# Substitutions in an antibody Fv against an S1 motif protein

The target is an S1 motif domain-containing protein from Actinomycetes.

Target sequence: MSWTEFENTHTVGDIIEGVVAGTVPFGSWVEYLGVTGLVYQRQLPVGTTVSVRITNIDQDRQRFSLQEL

Starting Fv, with heavy chain (HC) and light chain (LC) each numbered sequentially: VH: QVQLVQSGAEVKKPGASVKVSCRASGYTVTEGLVSWVRQAPGQGLEWMGWIDPAVRIIDYSQKLQGRVTMTTDTSTNTVYMELRTLQSDDTAVYYCAREVVVKNRDGTTYIKIVWGQGTTVTVSS VL: DVVMTQSPLSLPVTLGQPASISCRSSQSFVYNDGNTNLNWFQQGPGQSPRRLIYKVSNRASGVPDRFSGSGSGTDFTLKISRVEAEDVGVYYCMQQDEWDMTFGGGTKVEIK

The predicted pose of the binder on its target:
């Protein structure tokens, strides 16, 4: 999925299911259909599938943030 | 042992560019976020940006957006920071730092950071 | 933009006495778990910075228990219960929002 497709088909509040791709000190990367979002300040187990809510879409940075349900 | 070794000191003229290397050893460079921080003489720390090579995500400070580029060369296990259109107030020590989240056996986590030794960049006419 | 303000800018202390450094953020950024990603760094003379505290109150690996962090919202404090000679240097607070890191201006701790 391209960023343009993601941006056009998703909005804040949507629930998606993704896979934890890695962790950084400020959260966890979640891969969703070829785009990557940040679950802020949660160190989630890498390789696990998580259900998350989109909390912000930053069009200028082409990034989105997530909250674990 | 995780170690970050930076390239040597540089002297540049205004308008030039500088590319500082940060070579990782003891881990594969795609296994962590690398941050870049600079410190002008007698001044505090200034965040420049970070790169996470594993997910190919980069963020630059708003102040430096458009003048800074961070890249990874996995064949040499190295992260680069290039700062363009240098001015005298870009004179600083430039640091790379690797931050890694470490999981304890009980499932709790902590943050471990390793700094490069710093690279002095002097911009003078 | 987030602005981090530290006080005091200079803190002369007597060996063995406590020290306290204040950090104020212009914006609060609360995480899912209710905590702020507020960090404290120490930089000794001629040295690279090192992290002391992350997520307000958690000591980094190898940091002595005489260092403690506290605070919430926009107001945070680093305390050194008994200052030792090796504690001299500049201390920085840093707030990580989702994408950006912002350092405070620093507090120089010196033995008087």
């Amino acid at each position: 999925m391209s960023w343009t497709e993601f941006e056009n088909t998703h909005t804040v509040g949507d629930i998606i299911e993704g896979v934890v791709a890695g962790t950084v000190p400020f959260g966890s990367w979640v891969e969703y259909l070829g785009v990557t979002g940040l679950v802020y300040q949660r160190q989630l187990p890498v390789g696990t599938t998580v259900s998350v809510r989109i909390t912000n879409i930053d069009q200028d940075r082409q990034r989105f943030s997530l909250q674990e349900l | 042992q995780v170690q970050l070794v930076q390239s040597g000191a540089e002297v540049k003229k205004p308008g030039a560019s500088v590319k500082v290397s940060c070579r990782a050893s003891g881990y594969t460079v795609t296994e962590g976020l690398v941050s870049w921080v600079r410190q002008a003489p007698g001044q505090g720390l200034e965040w420049m940006g970070w790169i996470d090579p594993a997910v190919r995500i980069i963020d630059y400070s708003q102040k430096l957006q458009g003048r800074v580029t961070m890249t990874t060369d996995t064949s040499t296990n190295t992260v680069y920071m290039e700062l363009r259109t240098l001015q005298s107030d870009d004179t600083a020590v430039y640091y790379c730092a690797r931050e890694v989240v470490v999981k304890n056996r009980d499932g709790t986590t902590y943050i471990k950071i390793v700094w490069g030794q710093g690279t002095t960049v002097t911009v003078s006419s | 933009d987030v602005v981090m303000t530290q006080s005091p800018l200079s803190l002369p202390v007597t060996l063995g006495q406590p020290a306290s450094i204040s950090c104020r953020s212009s914006q609060s950024f609360v995480y899912n778990d209710g905590n702020t990603n507020l960090n404290w760094f120490q930089q000794g003379p001629g040295q690279s910075p090192r992290r002391l505290i992350y997520k307000v109150s958690n000591r980094a690996s190898g940091v002595p228990d005489r260092f403690s962090g506290s605070g919430s919202g926009t107001d945070f404090t680093l305390k050194i219960s008994r200052v030792e000679a090796e504690d001299v240097g500049v201390y920085y607070c840093m707030q990580q929002d989702e994408w950006d890191m912002t350092f405070g201006g620093g507090t120089k701790v010196e033995i008087k």

All structures and binding effects here are computed predictions, and it would take experiments to confirm them.

## 1. LC Lys55 to Leu

LC Lys55, in CDR-L2, only grazes target Gln41. Changed to Leu, it gives a mutant predicted to come out about level with the starting design, which remains the running best.

Leucine rests against target Gln41, while HC Asp59 loses its packing with target Arg63. The two changes may offset each other.

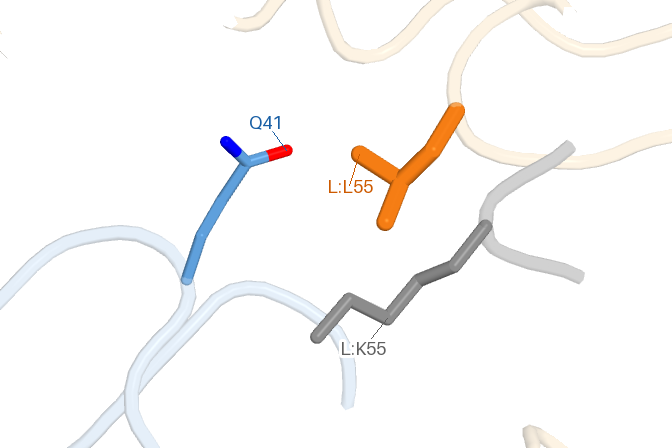
LC Lys55 to Leu beside target Gln41, with the old side chain in gray, the new one in orange and the target in blue. Dashes in these pictures mark polar contacts in a single prediction; the discussion ignores those that don't recur across predictions.

## 2. HC Ile111 to Leu and LC Glu98 to Gly

HC Ile111, in CDR-H3, lies against target Pro25. LC Glu98, in CDR-L3, contacts target Tyr40 and hydrogen-bonds to target Ser65. This mutant shows essentially no change in predicted affinity and is not kept.

Both new residues touch the target only lightly, but LC Trp99 picks up a hydrogen bond to target Ser65. That exchange may make the glutamate dispensable.

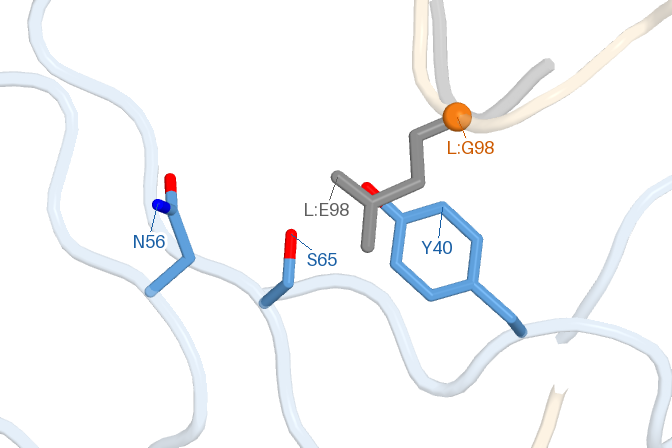
LC Glu98 to Gly, with target Tyr40, Asn56 and Ser65.

## 3. LC Tyr31 to Trp and LC Asn37 to Phe

In CDR-L1, LC Tyr31 meets target Tyr40, and LC Asn37 meets target Gln41. With both substitutions installed, the Fv is expected to prove a far inferior binder, so the running best stands.

The mutant cannot be placed reliably on the target, leaving its contacts unknown. The larger rings may crowd the interface, but neither can be blamed individually.

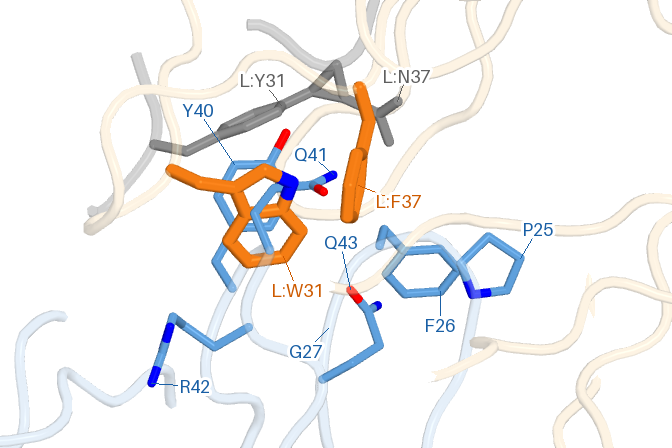
LC Tyr31 to Trp and LC Asn37 to Phe, laid onto the earlier design's pose near target Pro25, Phe26, Tyr40 and Gln41.

## 4. HC Val55 to His and HC Val100 to Thr

HC Val55, in CDR-H2, sits against target Trp29, while HC Val100, in CDR-H3, has no lasting target contact. If these substitutions go ahead, the running best is predicted to be outperformed. Both are carried forward.

Histidine keeps the contact with target Trp29, extends to target Ala21 and Gly22, and hydrogen-bonds to the backbone of that alanine. Threonine merely brushes target Pro25. A ring that both packs and hydrogen-bonds is a plausible benefit, although the two substitutions are not tested separately.

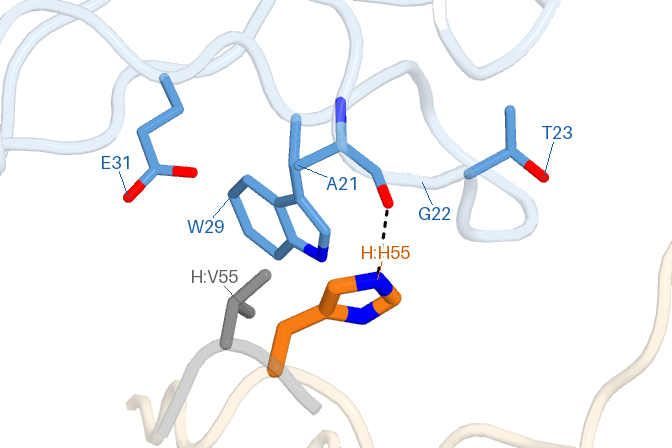
HC Val55 to His, with target Ala21, Gly22 and Trp29.

## 5. HC Ile111 to Phe

HC Ile111 contacts target Pro25 from CDR-H3. The predicted binding outcome for Phe here, compared with the running best, is a gain, and the substitution is kept.

Phenylalanine reaches both Pro25 and Gln43 of the target, and HC Val101 gains packing against target Thr23 and Val24. Aromatic faces pair well with proline rings, and the larger side chain probably covers surface that Ile and Leu cannot.

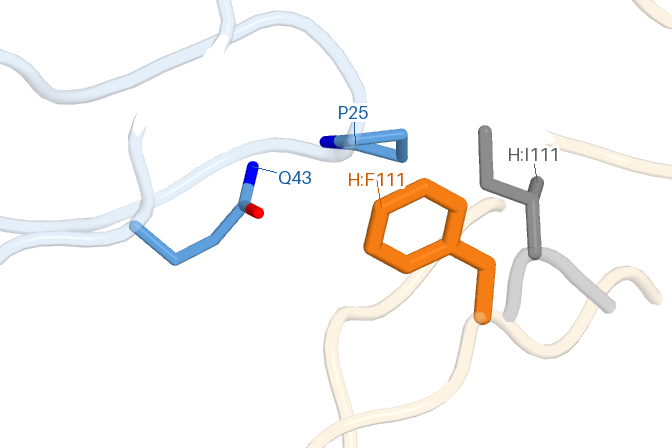
HC Ile111 to Phe, with target Pro25 and Gln43.

## 6. LC Glu98 to Leu

LC Glu98 lies against target Tyr40 and hydrogen-bonds to target Ser65. If Leu is tested here, its predicted binding should come out behind the running best, so Glu stays.

Leucine cannot form that bond and only skims target Phe26 and Tyr40. Since glycine is tolerated in mutant 2, the missing bond is probably not the whole explanation. A bulky nonpolar group may simply fit this spot poorly.

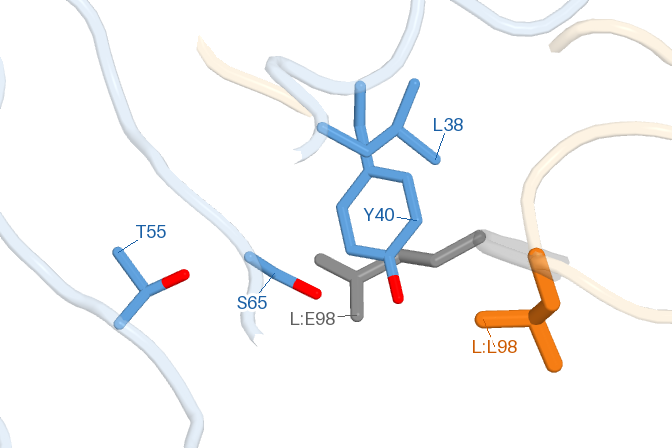
LC Glu98 to Leu, with target Leu38, Tyr40 and Ser65.

## 7. LC Gln96 to Tyr and LC Trp99 to Ser

In CDR-L3, LC Gln96 contacts target Phe26 and makes a backbone hydrogen bond to target Tyr40. LC Trp99 spans target Trp29, Leu38 and Arg63 and hydrogen-bonds to target Ser65. The mutant shows a loss in computed affinity and is set aside.

Tyrosine lies against target Pro25 and Phe26, and serine against Phe26 alone. These contacts probably fail to replace the broad indole surface and the lost hydrogen bonds.

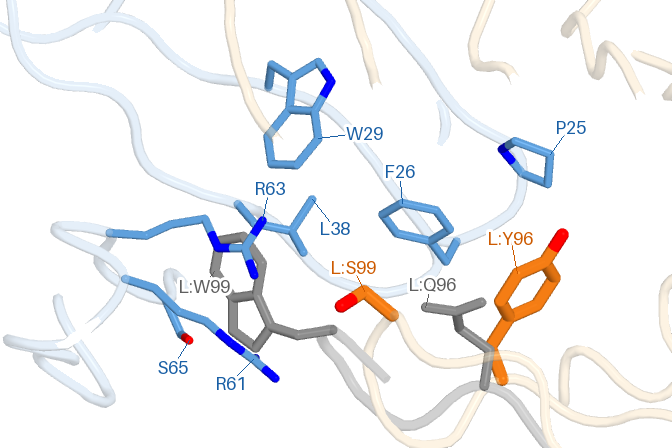
LC Gln96 to Tyr and LC Trp99 to Ser, with target Pro25, Phe26, Trp29, Leu38 and Arg63.

## 8. HC His55 to Met and HC Glu99 to Gly

HC His55 contacts target Ala21 and Trp29 and hydrogen-bonds to the alanine's backbone. HC Glu99, in CDR-H3, rests on target Pro25. With Met and Gly installed, the Fv is modelled as an inferior binder, and neither is kept.

Methionine preserves the packing but not the hydrogen bond. Glycine has no steady contact, and HC Val101 and Phe111 also lose packing, which suggests a less well supported CDR-H3. Either substitution could contribute.

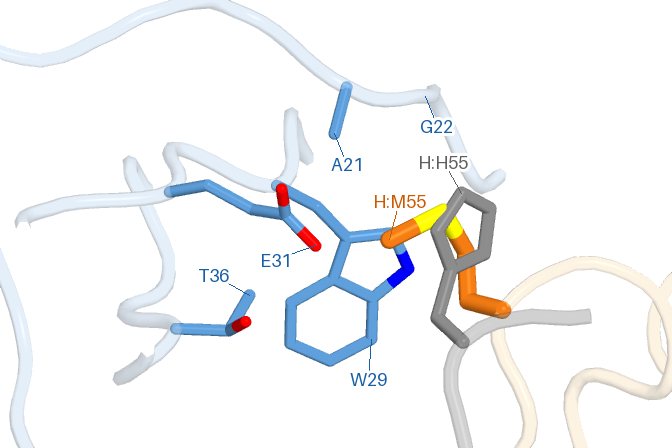
HC His55 to Met, with target Ala21, Gly22 and Trp29.

## 9. HC Glu99 to Leu and LC Asn37 to His

HC Glu99 contacts target Pro25, while LC Asn37 lightly touches target Pro25, Phe26, Tyr40 and Gln41. If this pair goes ahead, the running best is expected to remain the better binder by far.

Leucine still meets target Pro25, and histidine grazes only that residue. HC Val101, HC Phe111 and LC Tyr31 each lose packing. The pair may disturb neighboring loops, though the direct contacts hardly explain so large a drop.

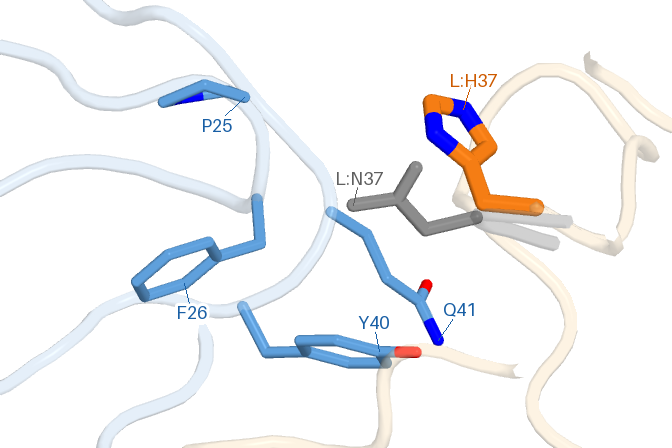
LC Asn37 to His, with target Pro25, Phe26, Tyr40 and Gln41.

## 10. LC Trp99 to Asp

LC Trp99 covers target Trp29, Leu38 and Arg63 and hydrogen-bonds to target Ser65. Against the running best, the computed binding outcome for Asp is a large loss, so Trp stays.

Aspartate forms a salt bridge with target Arg61 but sits close to the like charge of target Asp58. The lost aromatic packing, together with this repulsion, probably outweighs the new ion pair.

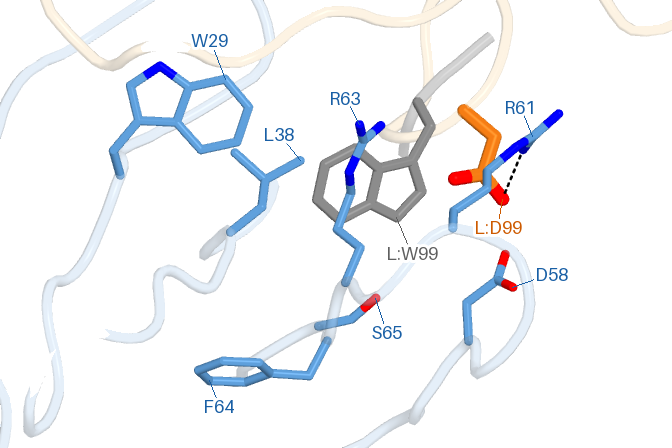
LC Trp99 to Asp, with target Trp29, Leu38, Asp58, Arg61 and Arg63.

## 11. HC Leu33 to Gln and LC Asn32 to Asp

HC Leu33, in CDR-H1, nestles against target Val24 and Phe26. LC Asn32, in CDR-L1, just reaches target Gln67. This mutant is predicted to come out far behind the running best and is dropped.

Glutamine only skims target Val24, Pro25 and Phe26, and aspartate only skims target Arg42 and Gln67. A polar amide probably suits that nonpolar patch poorly, although the added charge may also carry a cost.

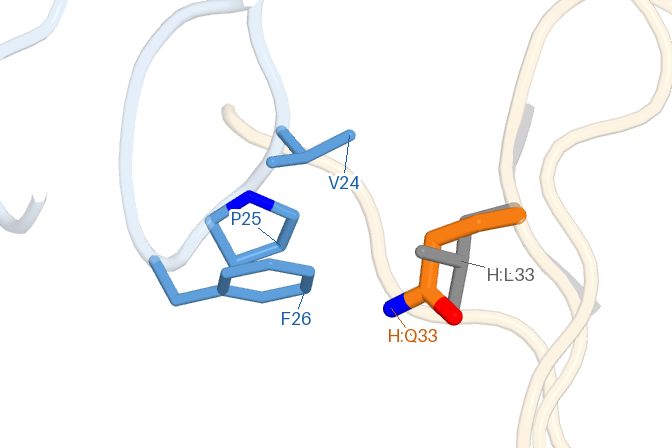
HC Leu33 to Gln, with target Val24, Pro25 and Phe26.

## 12. LC Asp97 to Phe and LC Glu98 to Gly

In CDR-L3, LC Asp97 has no persistent target contact, while LC Glu98 engages target Tyr40 and Ser65. This mutant shows a gain in predicted affinity and becomes the running best.

LC Phe97 and Gln96 now make backbone hydrogen bonds to target Gln41. LC Asn37 bonds to the backbone of target Pro25, and LC Trp99 adds packing against target Tyr40. Glycine itself makes only glancing contact. The benefit seems to come from how the loop settles, perhaps helped by glycine's flexibility, and the credit belongs to the pair.

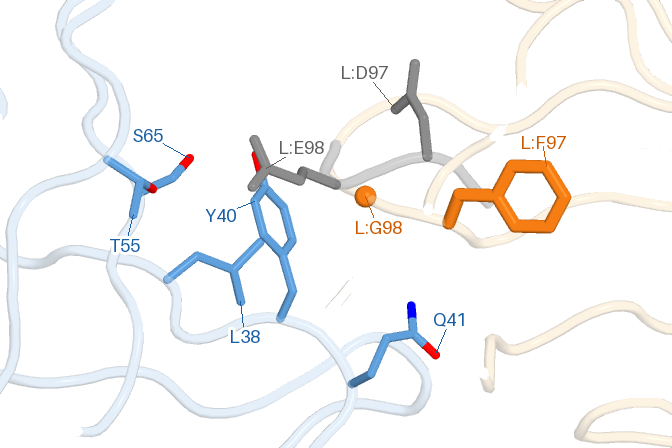
LC Asp97 to Phe and LC Glu98 to Gly, with target Tyr40, Gln41 and Ser65.

## 13. LC Asn37 to Leu

LC Asn37 now hydrogen-bonds to the backbone of target Pro25 and makes a backbone hydrogen bond to target Gln41. With Leu installed, the Fv is expected to prove an inferior binder, so Asn stays.

Leucine packs against target Phe26 and Gln41, but those bonds disappear, as does the one from LC Lys55 to target Gln43. This position appears to favor a compact polar amide over extra nonpolar surface.

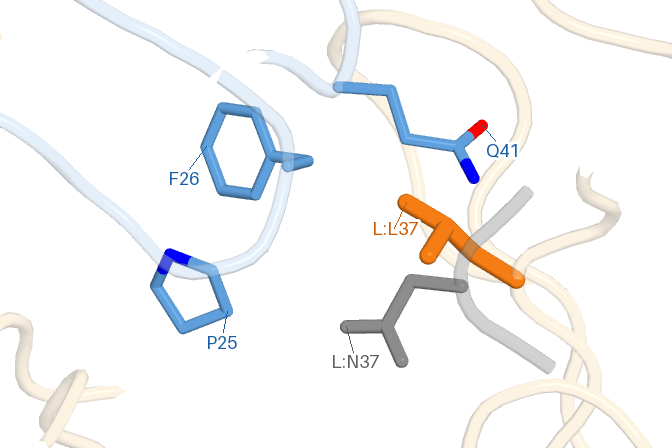
LC Asn37 to Leu, with target Pro25, Phe26 and Gln41.

## 14. HC Glu99 to Asp and LC Asn37 to Leu

HC Glu99 rests on target Pro25, and LC Asn37 hydrogen-bonds with target Pro25 and Gln41. If both substitutions go ahead, the running best is predicted to remain the better binder.

Aspartate keeps the proline contact, while leucine again trades hydrogen bonds for packing. Given mutant 13, leucine probably accounts for the loss, and shortening the acidic side chain does not rescue it.

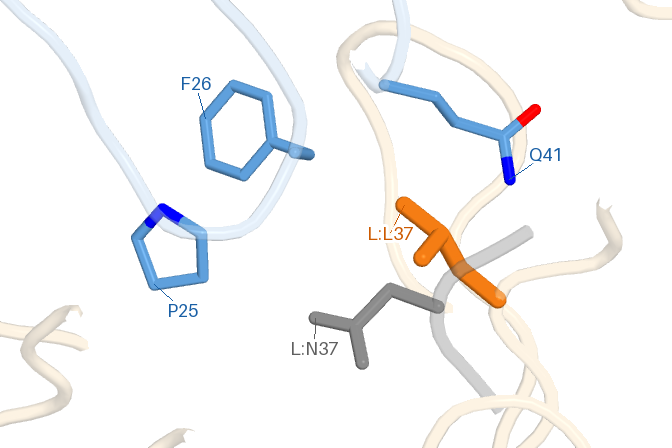
LC Asn37 to Leu in the double mutant, with target Pro25, Phe26 and Gln41.

## 15. HC Trp50 to Val and HC Phe111 to Leu

HC Trp50, in CDR-H2, lies against target Phe26 and Trp29, and HC Phe111 against target Pro25 and Gln43. The modelled binding outcome, relative to the running best, is a large loss. Both aromatics stay.

No dependable bound structure emerges, so new contacts cannot be assigned. Smaller aliphatic groups plausibly leave gaps where the rings sat, but each substitution's share is unknown.

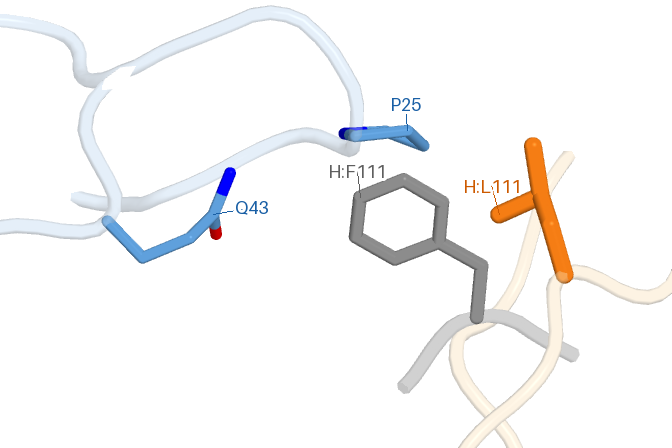
HC Phe111 to Leu, with target Pro25 and Gln43.

## 16. HC Leu33 to Val and LC Asp100 to Glu

HC Leu33 contacts target Phe26, and LC Asp100, in CDR-L3, forms salt bridges with target Arg61 and Arg63. If tested, this mutant is expected to come out behind the running best, and it is not kept.

Glutamate retains the salt bridges, while valine meets target Val24 instead of Phe26. The cost may lie in valine's shorter reach or in accommodating a longer, more flexible acid.

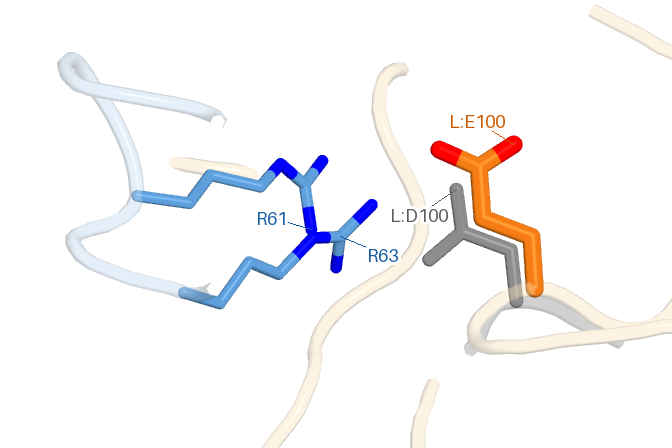
LC Asp100 to Glu, with target Arg61 and Arg63.

## 17. LC Gly98 to Ser

LC Gly98 brushes target Phe26, Tyr40 and Gln41. The Ser mutant shows essentially no change in computed affinity, so Gly stays.

Serine settles against target Tyr40 without evident benefit. The position seems to accept a small side chain without depending on it.

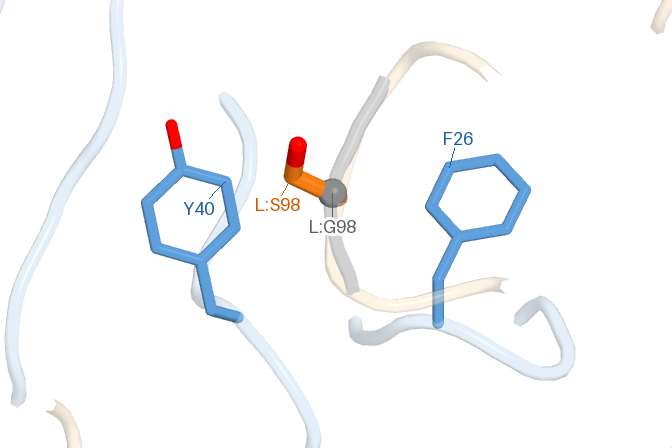
LC Gly98 to Ser, with target Phe26 and Tyr40.

## The final design and what the target wants

The overall best is mutant 12, predicted to bind far better than the start. It carries HC Val55 to His, HC Val100 to Thr, HC Ile111 to Phe, LC Asp97 to Phe and LC Glu98 to Gly.

Final sequence: VH: QVQLVQSGAEVKKPGASVKVSCRASGYTVTEGLVSWVRQAPGQGLEWMGWIDPAHRIIDYSQKLQGRVTMTTDTSTNTVYMELRTLQSDDTAVYYCARETVVKNRDGTTYFKIVWGQGTTVTVSS VL: DVVMTQSPLSLPVTLGQPASISCRSSQSFVYNDGNTNLNWFQQGPGQSPRRLIYKVSNRASGVPDRFSGSGSGTDFTLKISRVEAEDVGVYYCMQQFGWDMTFGGGTKVEIK

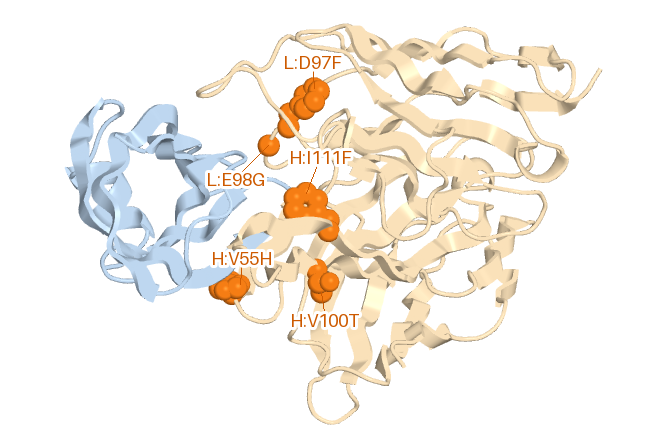
The final complex, with the target in pale blue, the binder in pale orange and side chains that differ from the start as orange spheres.

The predictions favor broad aromatic side chains over the target's nonpolar surfaces. Single substitutions support Phe at HC 111, against target Pro25 and Gln43, and Trp at LC 99, across target Trp29, Leu38, Tyr40 and Arg63. Paired substitutions also suggest keeping HC Trp50 and HC Leu33 against target Phe26.

Around this packing, the favored design places polar partners: LC Asn37 at the backbone of target Pro25, HC His55 at the backbone of target Ala21, and HC Asp59 and LC Asp100 opposite target Arg61 and Arg63. LC Phe97 followed by a small residue, Gly or Ser, is also favored, apparently by helping CDR-L3 bond to target Gln41.

The predictions argue against leucine at LC 37 or LC 98 and against small polar or acidic residues at LC 99. Less directly, they discourage rings at LC 37 and a polar residue at HC 33. A new contact or salt bridge is unlikely to pay if it displaces broad aromatic packing or well-placed backbone hydrogen bonds.